# Antibody variants against an Actinoplanes helix-turn-helix protein

The target is a helix-turn-helix domain-containing protein from unclassified Actinoplanes.

Target sequence: MSDTTDRSGVDEILTLDEVAKILKIPIGTLRKWRSNSEGPKGFRVGKYVRYRRSAVEQFVSERESKENDL

Starting antibody Fv, numbered sequentially along each chain: VH: QVQLVQSGAEVKKPGASVKVSCKASGYDITDHRLSWVRQAPGQGIEWMGWIYALFDRTNYAQKVQGRVTMTTDRSTSTAYMDLRSLRSDDTAVYYCARHPRFLPVDDDEDYRKSVWGQGTTVTVSS VL: DVVMTQSPLSLPVTLGQPASISCRSSQSLVDSDGNTHLNWFQQRPGQSPRRLIYKGSNRSSGVPDRFSGSGSGTDFTLKISRVEAEDVGFYYCMQGLELPLTFGGGTKVEIK

Predicted structure:
Amino acid sequence: MSDTTDRSGVDEILTLDEVAKILKIPIGTLRKWRSNSEGPKGFRVGKYVRYRRSAVEQFVSERESKENDL
Amino acid sequence: QVQLVQSGAEVKKPGASVKVSCKASGYDITDHRLSWVRQAPGQGIEWMGWIYALFDRTNYAQKVQGRVTMTTDRSTSTAYMDLRSLRSDDTAVYYCARHPRFLPVDDDEDYRKSVWGQGTTVTVSS
Amino acid sequence: DVVMTQSPLSLPVTLGQPASISCRSSQSLVDSDGNTHLNWFQQRPGQSPRRLIYKGSNRSSGVPDRFSGSGSGTDFTLKISRVEAEDVGFYYCMQGLELPLTFGGGTKVEIK
Repeated sequence: MSDTTDRSGVDEILTLDEVAKILKIPIGTLRKWRSNSEGPKGFRVGKYVRYRRSAVEQFVSERESKENDL
Repeated sequence: QVQLVQSGAEVKKPGASVKVSCKASGYDITDHRLSWVRQAPGQGIEWMGWIYALFDRTNYAQKVQGRVTMTTDRSTSTAYMDLRSLRSDDTAVYYCARHPRFLPVDDDEDYRKSVWGQGTTVTVSS
Repeated sequence: DVVMTQSPLSLPVTLGQPASISCRSSQSLVDSDGNTHLNWFQQRPGQSPRRLIYKGSNRSSGVPDRFSGSGSGTDFTLKISRVEAEDVGFYYCMQGLELPLTFGGGTKVEIK
């Protein structure tokens, strides 16, 4: 049973701005990661970069495993 | 400014459950992971798990896996730790503790601070 | 699990004299980026723990400079250059490299 609309089984497509807002990181940081092949994995739709929500979540999960200090 | 305030002491019988609250102020609870640890009388510190309200992720220590549930309520800025099937060796002071933020920020030093609640004494006795 | 071993368990000290606490981990706490995931906490009588040192040697905000952390790999030391009465309490090392987070057994510092 789904608890939220985000659990509908559809992997939401996000813009670069939306990813920066979700993660609460500077948009310039996300752009720098993109140019260095770092950060969440994105894909191109024409000239524009897009991100699957699952890719953003995977990026966060990978970062959590590296930093657990209190 | 950044503060974690926990619920009051609890006395429970074996087999019962306890739900300890941790109210956060001065920051957004989705920005930081929050750990729960405990300290039995005269003993060291044992980590129980953390919750990351961003994407509702949790990680529980093996010793309490299956008996613990950690949740957040964003509307009240409060985290909860629910420990079930209590035993006498669950008697401890329980602390919530905020992890420093690991995602990049432009903001000040407050995101790097280690912040602990005041502790909640849970006594499990027959 | 990463095992954290502290010594000594009890450390009686004279006011104004140095104190040193040792912590050993069962594996290196250095990650692939060169960061050391060793933390030191102070717990004064009746209080919650307070972080003193993070990433091996960095003092947390508001921690007096008489506290210093050193070491690398698996061997770490917390030093108090001149012990003050307010330094009485328990000290714990903690590793943050892997889950579960694990703490040393603690060192009780008291004035003799």

All structures and binding effects here come from computation, not measurement.

## The target's tail and the helix before it

Is the variant with heavy-chain H99T and light-chain D31Q better, worse or the same as the starting design for binding?

Prediction: Worse. Heavy-chain H99 hydrogen-bonds to the backbone of target N68 and D69 and packs against L70. The shorter threonine only grazes the tail, and light-chain Q31's closer contact with target K66 apparently cannot compensate. The starting design remains the best so far.

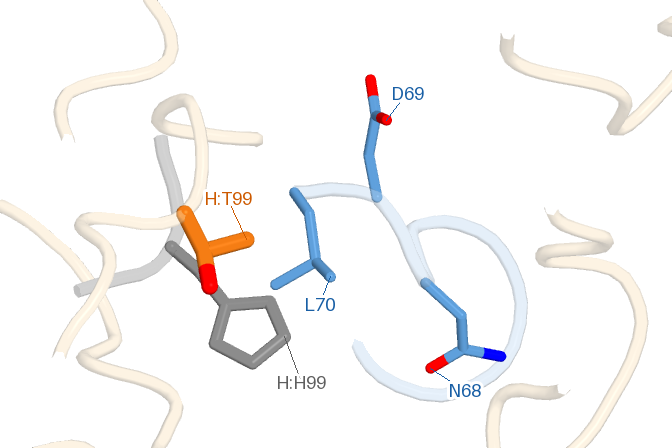
Heavy-chain H99T beside target N68, D69 and L70, with the old side chain gray, the new one orange and target residues blue. These views use one predicted model apiece and draw its polar contacts as dashes; some don't hold up in repeat predictions, and the text doesn't count them.

Are heavy-chain F55M and light-chain G96E an improvement or a regression?

Prediction: A large regression, with no reliable binding pose. Heavy-chain F55 rests against target I22, V56, E57 and V60, while light-chain G96 shares a backbone hydrogen bond with target N68. Methionine may fit less snugly than the ring, or glutamate may crowd the acidic tail.

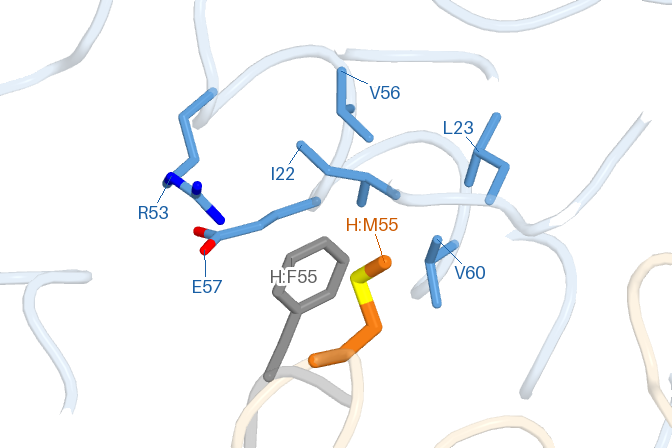
Heavy-chain F55M near target I22, V56, E57 and V60.

Do heavy-chain F55D and L103Q make the binder stickier?

Prediction: No, far less sticky, and its placement becomes uncertain. Both changes put polar groups on largely greasy surfaces: heavy-chain F55 covers target I22 and V60, and heavy-chain L103 meets target L23. Stripping water from those groups without supplying partners is probably costly.

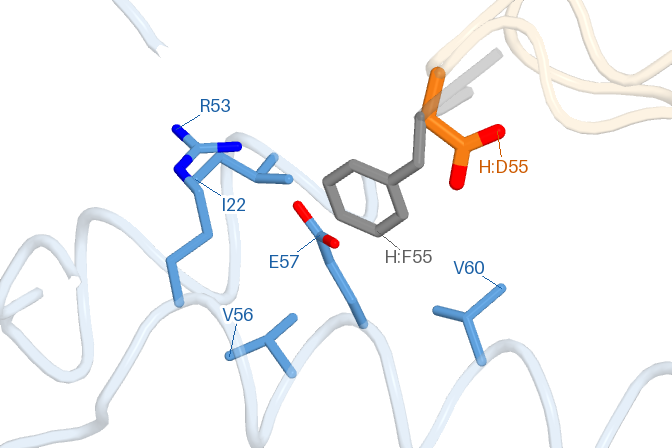
Heavy-chain F55D, overlaid on the starting pose, near target I22, V56, E57 and V60.

Do heavy-chain W50Q and light-chain D31E hurt binding?

Prediction: Yes, they hurt. The broad ring of heavy-chain W50 lies against target E64, which glutamine hardly reaches. Light-chain position 31 loses its faint touch on target K66, and light-chain H37 lets go of target D69. These losses seem to outweigh the gains, including a salt bridge from heavy-chain R33 to target E64.

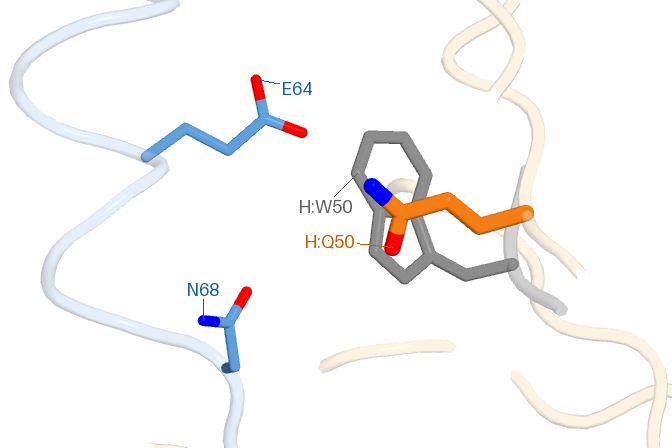
Heavy-chain W50Q beside target E64 and N68.

## The loop around target K24

Is the variant with heavy-chain D31N, L54E and R101Y plus light-chain N39D better, worse or the same?

Prediction: Far worse, with no dependable pose. Heavy-chain D31 gives up the charge that pairs with target K24, and heavy-chain R101 loses the side chain that hydrogen-bonds to the target's L23 and K24 backbone. Acids also replace heavy-chain L54, near hydrophobic target I22, and light-chain N39, which bonds to acidic target D69. Any of these could contribute.

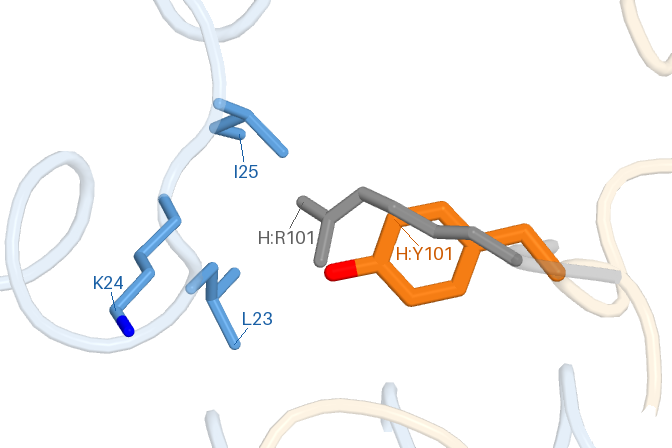
Heavy-chain R101Y, overlaid on the starting pose, beside target L23, K24 and I25.

Are heavy-chain T30V, D31E and R33N plus light-chain N39S an improvement or a regression?

Prediction: A large regression, and the pose shifts. Heavy-chain R33 bonds to target N68 and the backbone of E64 and E67; asparagine holds none of them. Heavy-chain E31 loses the salt bridge to target K24 despite keeping its charge. These look the likelier causes, since heavy-chain position 30 still skims target K24 and light-chain S39 still bonds to target D69.

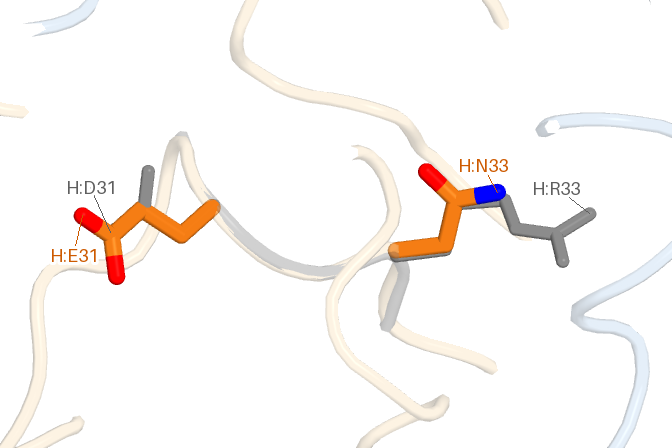
Heavy-chain R33N and D31E, with the earlier binder overlaid on the new pose and no target residue near enough to draw.

## CDR-H2 and the helix around target V60

Do heavy-chain F55Y and light-chain G96Y make the binder stickier?

Prediction: No, much less sticky, and no convincing pose emerges. Heavy-chain position 55 keeps its ring but adds a hydroxyl by the target's hydrophobic I22 and V60. Light-chain position 96 gains a bulky side chain where its backbone meets target N68. Crowding at either site is plausible.

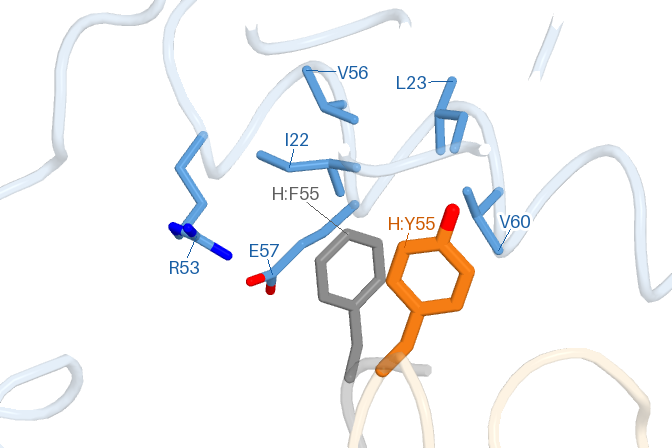
Heavy-chain F55Y, overlaid on the starting pose, near target I22, V56, E57 and V60.

Do heavy-chain R57H and R98Q hurt binding?

Prediction: No, they help. Heavy-chain R57 hydrogen-bonds to target S61 and forms a salt bridge with E64; the compact histidine packs against E64 and hydrogen-bonds to it, so that salt bridge appears dispensable. Heavy-chain position 98 only brushes target L70, before and after. Heavy-chain W50 gains a bond to target N68, and heavy-chain S35 meets target L70. The benefit may lie in this resettling, and neither change can be credited alone. Both carry forward into the new best design so far.

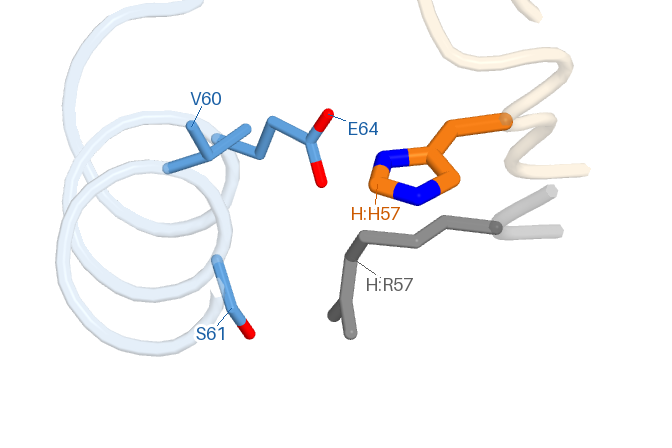
Heavy-chain R57H beside target V60, S61 and E64.

## CDR-H3 and the surface around target L23

Is the variant with heavy-chain L103M and light-chain L99E better, worse or the same as the best design so far?

Prediction: Worse, with a shifted pose. Heavy-chain L103 now sits against target L23, I25 and F59; methionine keeps L23 but trades the others for W33 and V60. Light-chain position 99 and heavy-chain W50 both lose hold of target N68. Methionine may fit less well, or the acidic tail may repel the new glutamate.

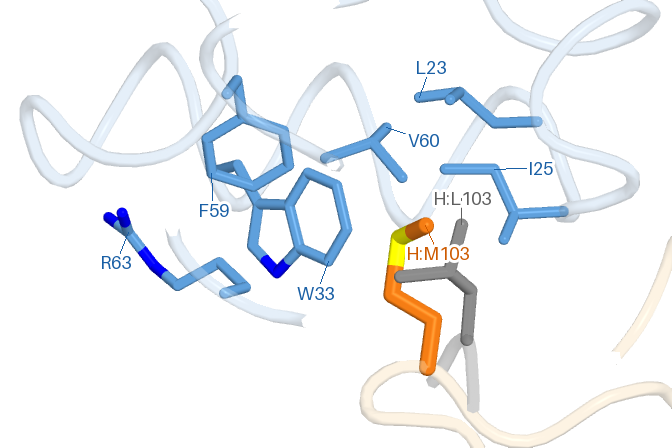
Heavy-chain L103M among target L23, I25, W33, F59 and V60.

Are heavy-chain F102A and L103Y plus light-chain K55Y and L99S an improvement or a regression?

Prediction: An improvement. Heavy-chain Y103 keeps leucine's contacts with target L23, I25 and F59, adds W33 and R63, and hydrogen-bonds to the L23 backbone. Heavy-chain F102A gives up packing on target V60, R63 and E64 but has a backbone hydrogen bond to R63, and may make room for the tyrosine. Light-chain Y55 bonds to target E67, where the lysine has no lasting contact in the preceding design. Light-chain L99S loses target N68, so that contact appears expendable. No change is tested alone, and all four join the best design so far.

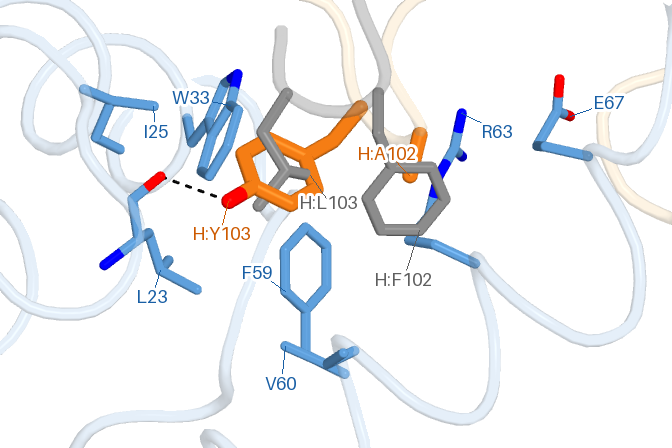
Heavy-chain L103Y and F102A among target L23, I25, W33, F59 and R63.

## CDR-H1 and its partners

Do heavy-chain R33D, L54F, F55S and A102S make the binder stickier?

Prediction: No, far less sticky, with no trustworthy pose. R33D replaces a hydrogen-bond donor with a negative charge near target E64 and E67, and F55S removes the ring covering target V60. Both look unfavorable. L54F adds bulk by target K24 and A102S adds a hydroxyl by target R63, with effects that cannot be separated.

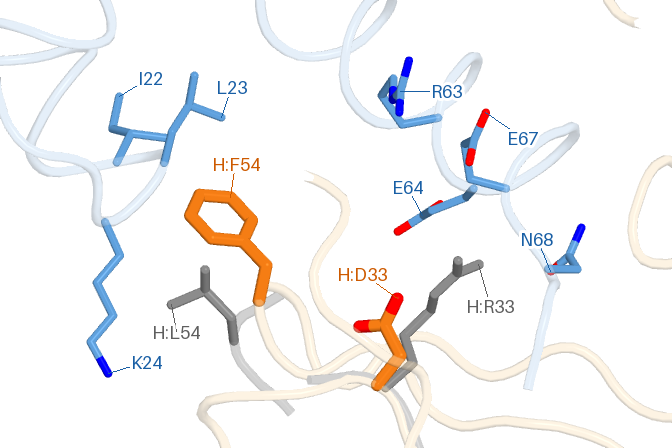
Heavy-chain L54F and R33D, overlaid on the earlier pose, with target L23, K24, E64, E67 and N68.

Do heavy-chain D31Y and H99I hurt binding?

Prediction: Yes, severely, leaving the pose unresolved. Tyrosine cannot replace heavy-chain D31's salt bridge to target K24. Heavy-chain H99 packs against target N68 and L70 and bonds to the D69 backbone, a bond that isoleucine's side chain cannot make. The binder probably loses two separate anchors.

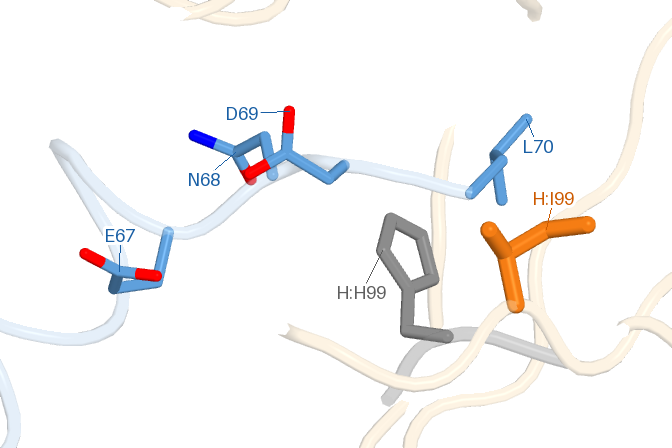
Heavy-chain H99I, overlaid on the earlier pose, beside target N68, D69 and L70.

Is the variant with heavy-chain D28Y and light-chain S32P better, worse or the same?

Prediction: Far worse. Heavy-chain D28's salt bridge with target K24 dwindles to a glancing contact. Light-chain S32 only grazes target K66, but proline loses even that and could distort its loop. Heavy-chain W50 and Y111 also lose bonds to target N68 and E67, respectively, so the damage may extend beyond the charge pair.

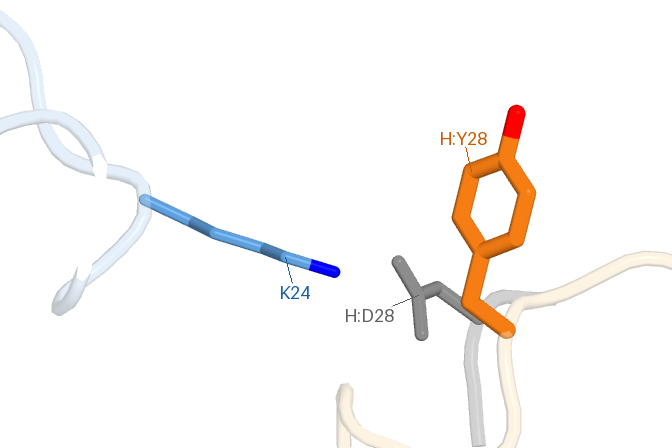
Heavy-chain D28Y near target K24, with the earlier binder overlaid on the new pose.

Are heavy-chain R33M and light-chain S32G an improvement or a regression?

Prediction: A large regression. Methionine packs against target E64 but cannot reproduce arginine's hydrogen bonds to E64, E67 and N68. Light-chain S32G removes only a marginal contact with target K66, making the arginine the likelier cause. New salt bridges from heavy-chain R112 to target E67 and D69 do not rescue the variant.

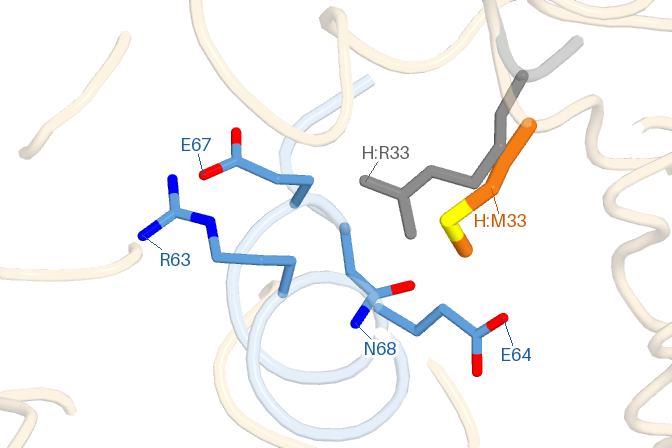
Heavy-chain R33M beside target E64, E67 and N68.

## Around target E64 and N68

Do heavy-chain W50T and light-chain E98N make the binder stickier?

Prediction: No, much less sticky. Heavy-chain W50 packs against target E64 and hydrogen-bonds to N68, and the small threonine does neither. Light-chain position 98 has no stable target contact in either form, which points toward the missing tryptophan.

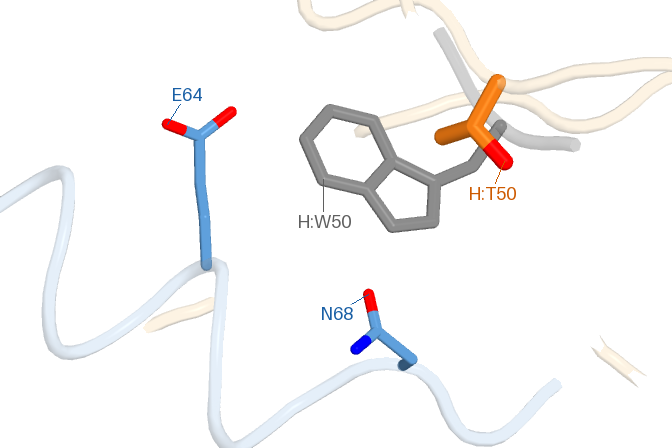
Heavy-chain W50T beside target E64 and N68.

Do heavy-chain Y52F and light-chain G96R hurt binding?

Prediction: Yes, badly, and no credible pose remains. Heavy-chain Y52F keeps the ring that lies against target E64, dropping only a hydroxyl. Light-chain G96R adds a long side chain at the backbone bond to target N68. Variants with acidic, aromatic and basic replacements here all fare poorly, suggesting a lack of space, though each carries a second change.

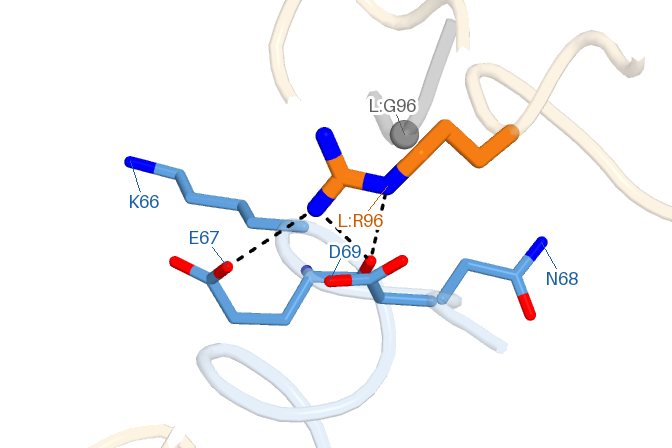
Light-chain G96R beside target K66, E67, N68 and D69.

## The resulting design

The best design overall carries heavy-chain R57H, R98Q, F102A and L103Y with light-chain K55Y and L99S. It is predicted to bind better than the starting design, with a confidently modelled interface.

Its sequence: VH: QVQLVQSGAEVKKPGASVKVSCKASGYDITDHRLSWVRQAPGQGIEWMGWIYALFDHTNYAQKVQGRVTMTTDRSTSTAYMDLRSLRSDDTAVYYCAQHPRAYPVDDDEDYRKSVWGQGTTVTVSS VL: DVVMTQSPLSLPVTLGQPASISCRSSQSLVDSDGNTHLNWFQQRPGQSPRRLIYYGSNRSSGVPDRFSGSGSGTDFTLKISRVEAEDVGFYYCMQGLESPLTFGGGTKVEIK

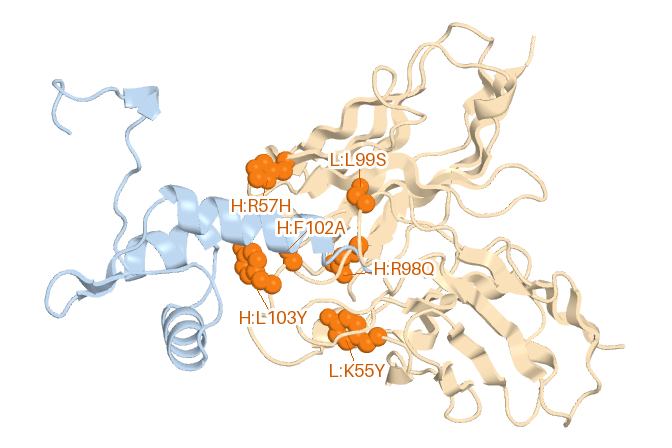
The whole final complex, with the target pale blue, the binder pale orange and side chains that differ from the start as orange spheres.

## What this target wants

Although changes are only ever tested in groups, the predictions favor gripping three regions.

At the target's tail, they favor hydrogen-bonding side chains: heavy-chain R33, W50 and H99, and light-chain H37, N39 and Y55. Glycine at light-chain 96 appears to let the backbone approach target N68, while heavy-chain P100 and W116 and light-chain F41, M94 and L101 surround target L70.

On the target's hydrophobic face, they favor tyrosine at heavy-chain 103 with alanine at 102, and phenylalanine at heavy-chain 55 against target V60. Nearby, the rings of heavy-chain W50, Y52 and H57 rest against target E64.

At target K24, they favor aspartates at heavy-chain 28 and 31.

The predictions argue against shrinking heavy-chain W50, replacing heavy-chain R33 or H99, enlarging light-chain G96, removing the aspartates beside target K24, or adding charge against the hydrophobic face.